The target was the IPT/TIG domain of human Plexin-B3.

Target sequence: PSIDAVEPLTGPPEGGLALTILGSNLGRAFADVQYAVSVASRPCNPEPSLYRTSARIVCVTSPAPNGTTGPVRVAIKSQPPGISSQHFTYQ

Starting antibody Fv: VH: EVQLVQSGAEVKKPGSSVKVSCKASGGSIRFDFISWVRQAPGQGLEWMGGIIPLLDMANYAQKFQGRVTITADESTSTAYMELSSLRSEDTAVYYCARISLYLDEPPEDKVSWGQGTLVTVSS VL: NFMLTQPHSVSESPGKTVTISCTRSSGNIGYGTIYWYQQRPGSAPTTVIYRNDERPSGVPDRFSGSIDSSSNSASLTISGLKTEDEADYYCQSFELSLLVIVFGGGTKLTVL

Predicted starting complex, target first:
């Protein structure tokens, strides 16, 4: 997986933000990505109706303490993980 | 630096259509959100709709749904906005704007605005 | 389906600080990414703040953006006000997952 875009790069600590991930090799089917996404080491739950094979994952953020920061990670089984070049920050 | 250059001013009659182009130089539009925004004389900025060329997905403001079509051609780095059934209240300057979604885009290229296209609708 | 409300006008003297508010009518201000644009008469808008609080190259650091969750608003703050800052200012919210942009009504800044 390769991550080229993440929007937005910040979101509320309570979670519930729809986060868009654009790139390449983001799975061949939704089942590949259903549990593959984390944001600052917290789960981000993919939306099946918004998934575009290989190109787009939209996931809903989980709650995290204010100030929590870290990369977006897409870890598909048997592949090196995609890691965003910039961090997402809960604030 | 990414620059947006729009097609020239147009004078149109009521009931006709206008198609405005917006060409990006200095980069691909693939990872852009490209918006069309109009401004009637003395008024604020009004969003009409936008497109992500990567996904070939467009969305429109409710006010313009059914009258506006936004498209993009990645091979020429050009976006288009077509507004149909023109009325005198459609007289405005029409802008294209882009927000780069690409994480590694330089700060100066995160957002770009076109120079604007005056469309005058008069009989 | 929400609005962004800005004051119609603000004024302040050179050298002073002005803050322009941008209040979201429903839903969390943090669901959208906030941009601020400056527009002088007869010109296309230019960007002074992107991604809530970041400045493009060439925008002076006396321009700053912030988000206030408690008032459900964004703010543009201009310190050390100069006469060339006299312009219209627009906030914009961007929600990519919905492919939606919302503009505020704009604020005329007068520097006297």
């Amino acid at each position: 997986p390769s991550i080229d875009a993440v929007e937005p790069l910040t979101g509320p600590p309570e979670g519930g933000l729809a986060l868009t991930i654009l790139g390449s090799n983001l799975g061949r089917a939704f089942a590949d990505v259903q549990y593959a996404v984390s944001v600052a080491s917290r789960p981000c739950n993919p939306e099946p109706s918004l998934y575009r094979t290989s190109a787009r994952i939209v996931c809903v953020t989980s709650p995290a303490p204010n100030g929590t920061t870290g990369p977006v990670r897409v870890a598909i089984k048997s592949q090196p993980p995609g890691i965003s070049s910039q961090h997402f920050t809960y604030q | 630096e990414v620059q947006l250059v729009q097609s020239g001013a147009e004078v149109k009659k009521p009931g006709s259509s206008v198609k405005v182009s917006c060409k990006a130089s200095g980069g691909s539009i693939r990872f852009d959100f490209i918006s069309w925004v109009r401004q009637a004389p003395g008024q604020g900025l009004e969003w009409m709709g936008g497109i992500i060329p990567l996904l070939d997905m467009a969305n429109y403001a409710q006010k313009f749904q059914g009258r506006v079509t936004i498209t993009a051609d990645e091979s020429t780095s050009t976006a288009y906005m077509e507004l149909s059934s023109l009325r005198s209240e459609d007289t405005a300057v029409y802008y294209c704007a882009r927000i780069s979604l690409y994480l590694d885009e330089p700060p100066e290229d995160k957002v770009s605005w076109g120079q604007g296209t005056l469309v005058t609708v008069s009989s | 389906n929400f609005m962004l409300t800005q004051p119609h006008s603000v004024s302040e003297s050179p050298g002073k600080t002005v803050t322009i508010s941008c209040t979201r009518s429903s839903g969390n201000i943090g669901y959208g990414t906030i941009y601020w644009y400056q527009q002088r008469p007869g010109s296309a808008p230019t960007t002074v703040i992107y991604r809530n609080d970041e400045r493009p190259s060439g925008v002076p650091d006396r321009f700053s953006g912030s988000i206030d969750s408690s008032s459900n608003s964004a703010s543009l703050t201009i310190s050390g006000l100069k006469t060339e800052d006299e312009a219209d200012y627009y906030c914009q919210s961007f929600e990519l997952s919905l492919l939606v942009i919302v503009f505020g009504g704009g604020t005329k800044l007068t520097v006297l």

Every structure and every shift in binding described here was computed, not measured.

The first design made the change L:N52H in CDR-L2, where L:Asn52 hydrogen-bonded to Thr10. (H: and L: mark the antibody's heavy and light chains, target residues have no prefix, and each chain is numbered sequentially.) Predicted binding stayed about level, so the start remained the running best. Histidine made the same bond, which probably explains the tie.

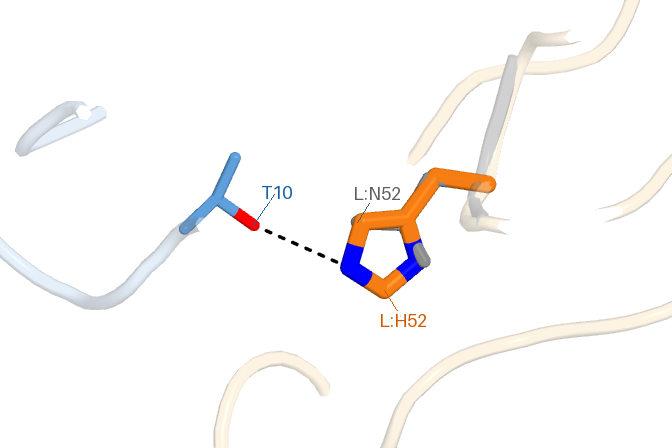
L:N52H beside Thr10, with the old side chain in gray, the new one in orange and the target's residues in blue. Here and below, any dashes link polar atoms that lie close in one sampled model; the description keeps to bonds found in a majority of the models.

Next came L:F94L in CDR-L3, where the phenylalanine rested against Glu7. This brought a predicted gain and became the running best. Leucine touched the same glutamate, so the contacts left the gain unexplained, though a smaller side chain may have fitted more easily.

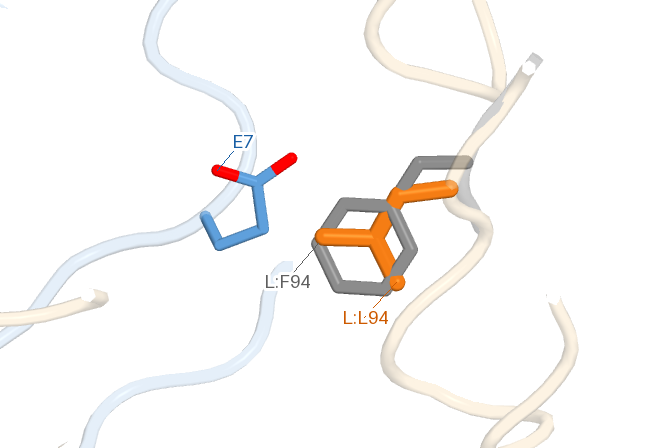
L:F94L next to the target's Glu7.

The third design combined H:M57E, H:L103D and L:Y31H. H:Met57 had lain against Arg52 and Arg56, and L:Tyr31 against Pro12, Gly16 and Leu17. H:Leu103, in CDR-H3, had touched Asp4, Ala5, Val6 and Leu9, while its backbone bonded to Asp4 and Gln86. The result was a poorer predicted binder. H:Glu57 formed salt bridges with both arginines and L:His31 still met Pro12 and Leu17, but H:Asp103 touched only Gln86. Placing a charge on that largely nonpolar patch was a plausible cause, although it was not tested alone.

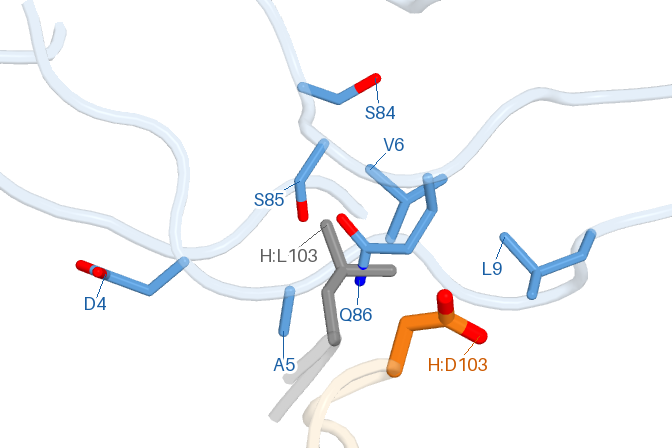
H:L103D among the target's Asp4, Ala5, Val6, Leu9 and Gln86.

L:S97L replaced a CDR-L3 serine that only grazed Ala18, Thr20 and Val58. The predicted loss was large. Leucine reached Ala18, but H:Met57 lost both arginines and H:Phe31 lost Leu22. This particular side chain may have shifted how the whole antibody sat.

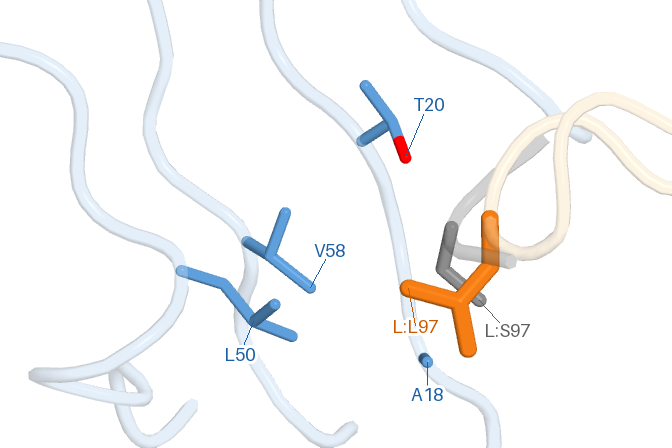
L:S97L with the target's Ala18, Thr20, Leu50 and Val58.

Three light-chain changes followed together: L:Y31M, L:N52Y and L:L94N. The tyrosine had covered Pro12, Gly16 and Leu17, the asparagine had bonded to Thr10, and the leucine had touched Glu7. This was a far poorer predicted binder. The complex could not be modelled reliably, leaving no new contacts to read and no way to apportion blame.

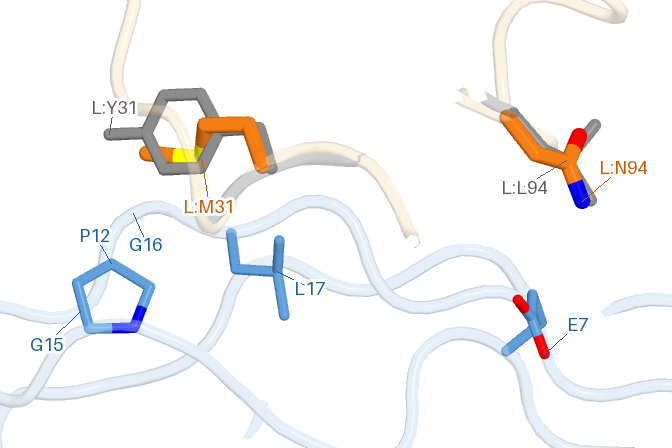
L:Y31M and L:L94N with the target's Glu7, Pro12, Gly16 and Leu17.

H:M57E was then made alone, at the CDR-H2 methionine lying against Arg52 and Arg56. It gave a predicted gain and joined L:F94L in the running best. Glutamate formed salt bridges with both arginines, and its negative charge likely suited them better than a neutral chain had. The third design's loss therefore probably came from one or both of its other changes.

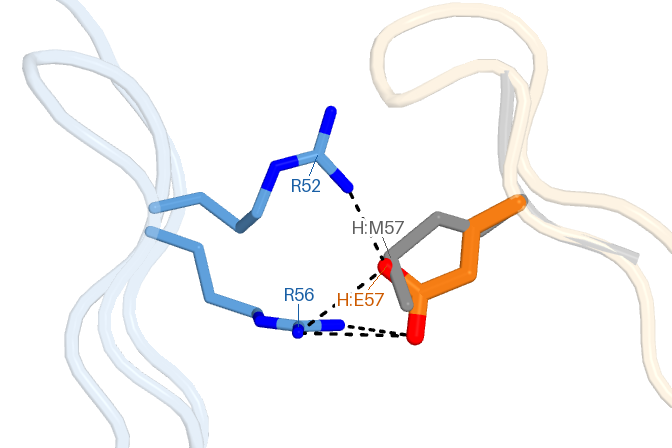
H:M57E facing the target's Arg52 and Arg56.

Another design grouped H:L101M, H:D104H and L:S97F. H:Leu101 had touched Glu7, H:Asp104 had hydrogen-bonded to Ser85, and L:Ser97 had skimmed Ala18, Thr20, Leu50 and Val58. Predicted binding was essentially unchanged, and none was kept. Methionine stayed on Glu7, histidine gave up the Ser85 bond, and phenylalanine met Ala18 and Val58. Gains and losses may have cancelled, and bulk alone seemed not to explain the earlier loss with L:Leu97.

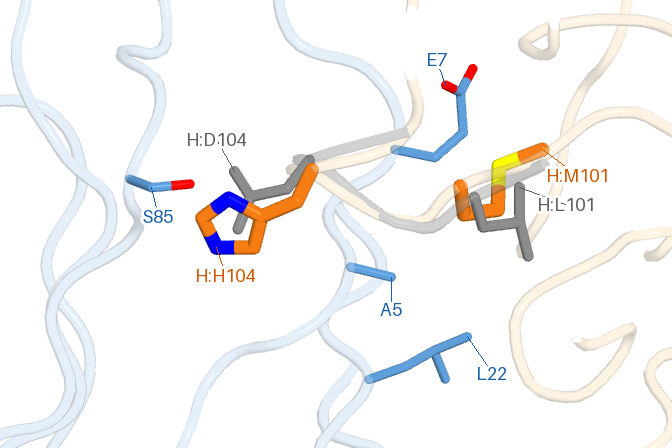
H:L101M and H:D104H with the target's Ala5, Glu7, Leu22 and Ser85.

In CDR-H1, H:F31R replaced a ring that leaned on Asp4 and Leu22. A slight predicted loss followed. Arginine made a salt bridge with Asp4 but let go of Leu22, suggesting that the charge pair did not quite repay the nonpolar contact.

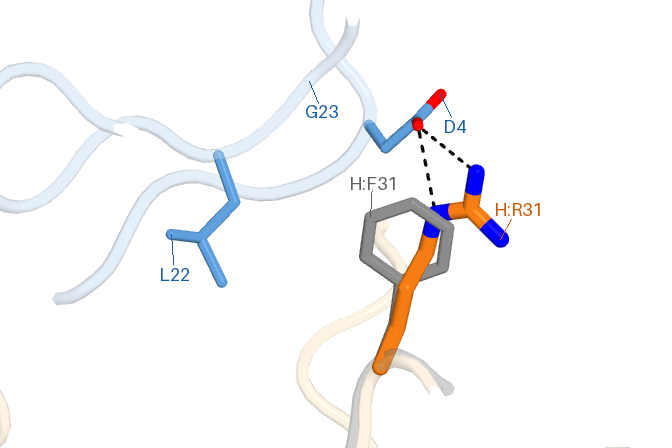
H:F31R near the target's Asp4, Leu22 and Gly23.

H:L103F altered the leucine that now nestled among Asp4, Ala5, Val6, Leu9, Ser84 and Gln86. It was a poorer predicted binder than the running best. Phenylalanine kept both backbone bonds but traded Leu9 for Ile3, and neighbouring H:Asp104 lost its bond to Ser85. The ring probably fitted this spot less well than leucine.

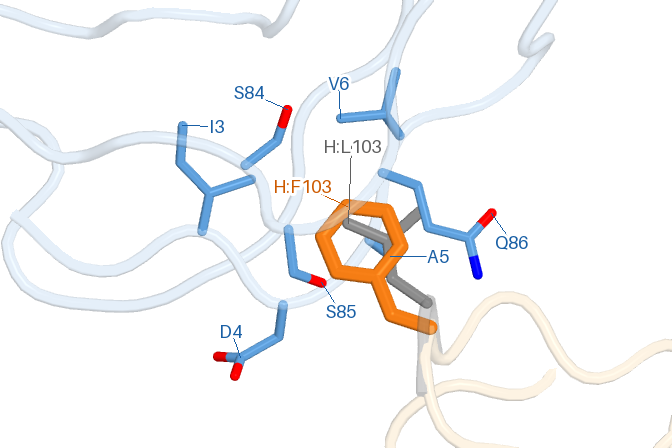
H:L103F among the target's Ile3, Asp4, Val6, Ser85 and Gln86.

H:L103Y put tyrosine in place of the same leucine, with the same starting contacts. Here the predicted loss was large. Tyrosine hydrogen-bonded to the backbone of Ile3, but the backbone pairing with Asp4 disappeared, along with the Val6, Leu9 and Ser84 contacts and the bond from H:Asp104 to Ser85. Accommodating a ring with a hydroxyl may have pulled the loop off the target's strand.

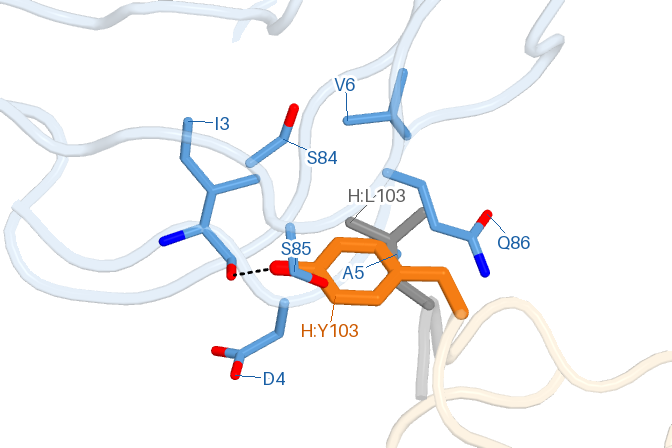
H:L103Y among the target's Ile3, Asp4, Val6, Ser85 and Gln86.

In CDR-L1, L:N28K changed an asparagine that merely brushed Pro12 and Glu14. The prediction hardly moved, and the running best stood. Lysine did form a salt bridge with Glu14, but such a pair at the rim of an interface, competing with water, may be worth little.

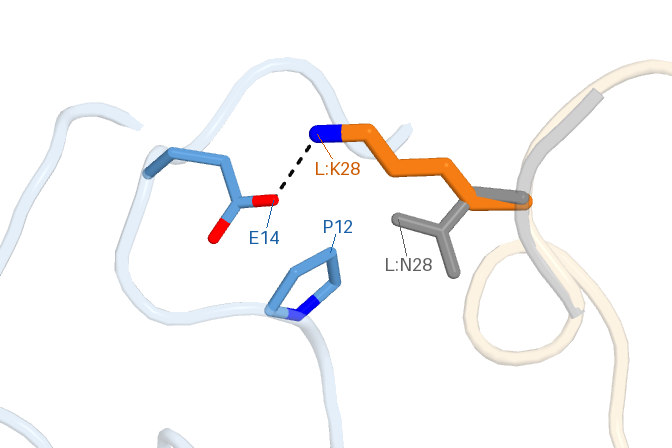
L:N28K beside the target's Pro12 and Glu14.

The next design joined H:Y102L, L:T33S and L:S97A. H:Tyr102 had rested on Asp4, L:Thr33 had hydrogen-bonded to Glu7, and L:Ser97 had made only glancing contact around Ala18 and Thr20. This was a better predicted binder, and all three changes entered the running best. H:Leu102 and L:Ser33 kept their predecessors' contacts, while L:Ala97 settled against Ala18 and bonded to Thr20 through its backbone. Elsewhere, H:Leu101 reached Leu22 and L:Arg51 bonded to the backbone of Val6. Smaller side chains may have allowed a closer fit, but no single change could be credited.

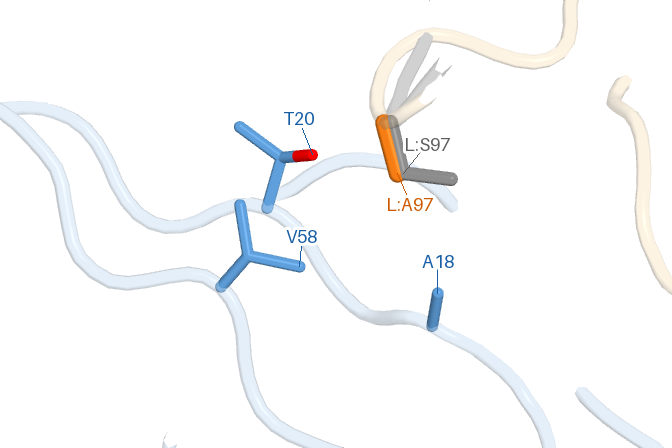
L:S97A with the target's Ala18, Thr20 and Val58.

H:L54M, H:L103M and L:R51K were also tried together. H:Leu54 had touched Leu22, H:Leu103 had held its place by Asp4 and Gln86, and L:Arg51 had bonded to Val6, paired with Glu7 and lain against Leu9. There was no clear predicted gain or loss, and the set was dropped. H:Met54 kept Leu22 and H:Met103 kept the Asp4 backbone pairing, while lysine scarcely reached the target. Flexible methionine may have stood in for leucine, and a new bond from H:Asp104 to Gln86 may have offset some losses.

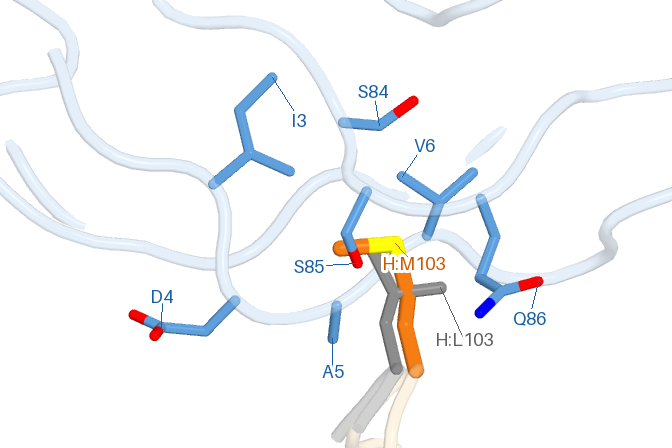
H:L103M among the target's Ile3, Asp4, Val6, Ser84 and Gln86.

H:F31L revisited the phenylalanine on Asp4 and Leu22. The two designs were comparable predicted binders, so phenylalanine stayed. Leucine held both partners, although other heavy-chain contacts with them lapsed. Taken with the arginine result, this suggested a mild preference for a nonpolar side chain, aromatic or not.

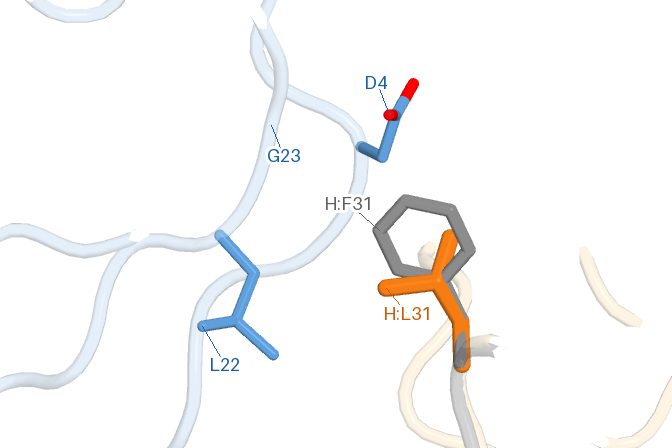
H:F31L near the target's Asp4, Leu22 and Gly23.

H:E57Y replaced the glutamate that bridged Arg52 and Arg56. The outcome was a predicted loss. Tyrosine made only faint contact with either arginine, again pointing to negative charge as the useful feature here.

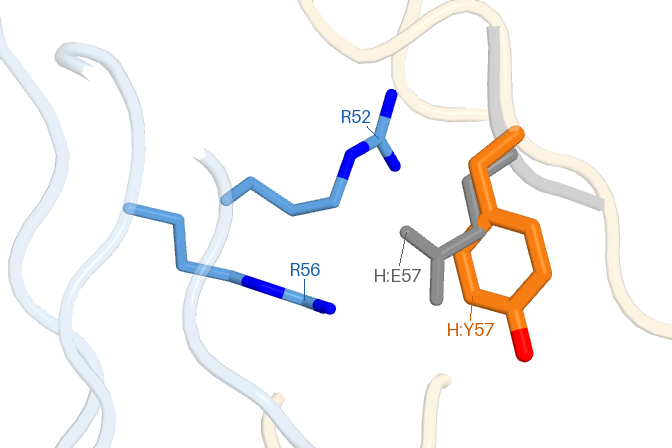
H:E57Y facing the target's Arg52 and Arg56.

The best design overall carried H:M57E, H:Y102L, L:T33S, L:F94L and L:S97A. It was a far better predicted binder than the start, with a confidently modelled interface.

Its sequence: VH: EVQLVQSGAEVKKPGSSVKVSCKASGGSIRFDFISWVRQAPGQGLEWMGGIIPLLDEANYAQKFQGRVTITADESTSTAYMELSSLRSEDTAVYYCARISLLLDEPPEDKVSWGQGTLVTVSS VL: NFMLTQPHSVSESPGKTVTISCTRSSGNIGYGSIYWYQQRPGSAPTTVIYRNDERPSGVPDRFSGSIDSSSNSASLTISGLKTEDEADYYCQSLELALLVIVFGGGTKLTVL

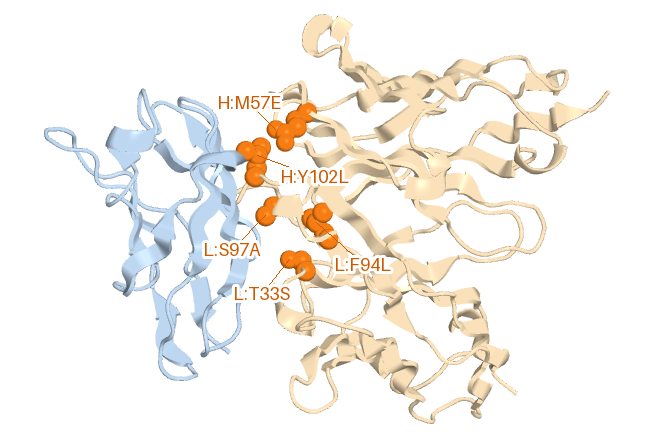
The whole final complex, with the target in pale blue, the antibody in pale orange and side chains that differ from the start as orange spheres.

What, then, did this target want? The predictions favored glutamate at H:57, facing Arg52 and Arg56, over methionine or tyrosine. At H:103 they favored leucine, or possibly methionine, with the backbone paired to Asp4. They preferred leucine to phenylalanine at L:94 and leaned toward a nonpolar residue at H:31, against Leu22. As a group, the smaller H:Leu102, L:Ser33 and L:Ala97 were also favored.

The predictions argued against aromatic rings at H:103, tyrosine especially, and probably against aspartate there. They also disfavored leucine at L:97 and the combination of L:Met31, L:Tyr52 and L:Asn94. New salt bridges to Asp4 or Glu14 brought no predicted gain: added charge clearly paid only opposite the target's pair of arginines.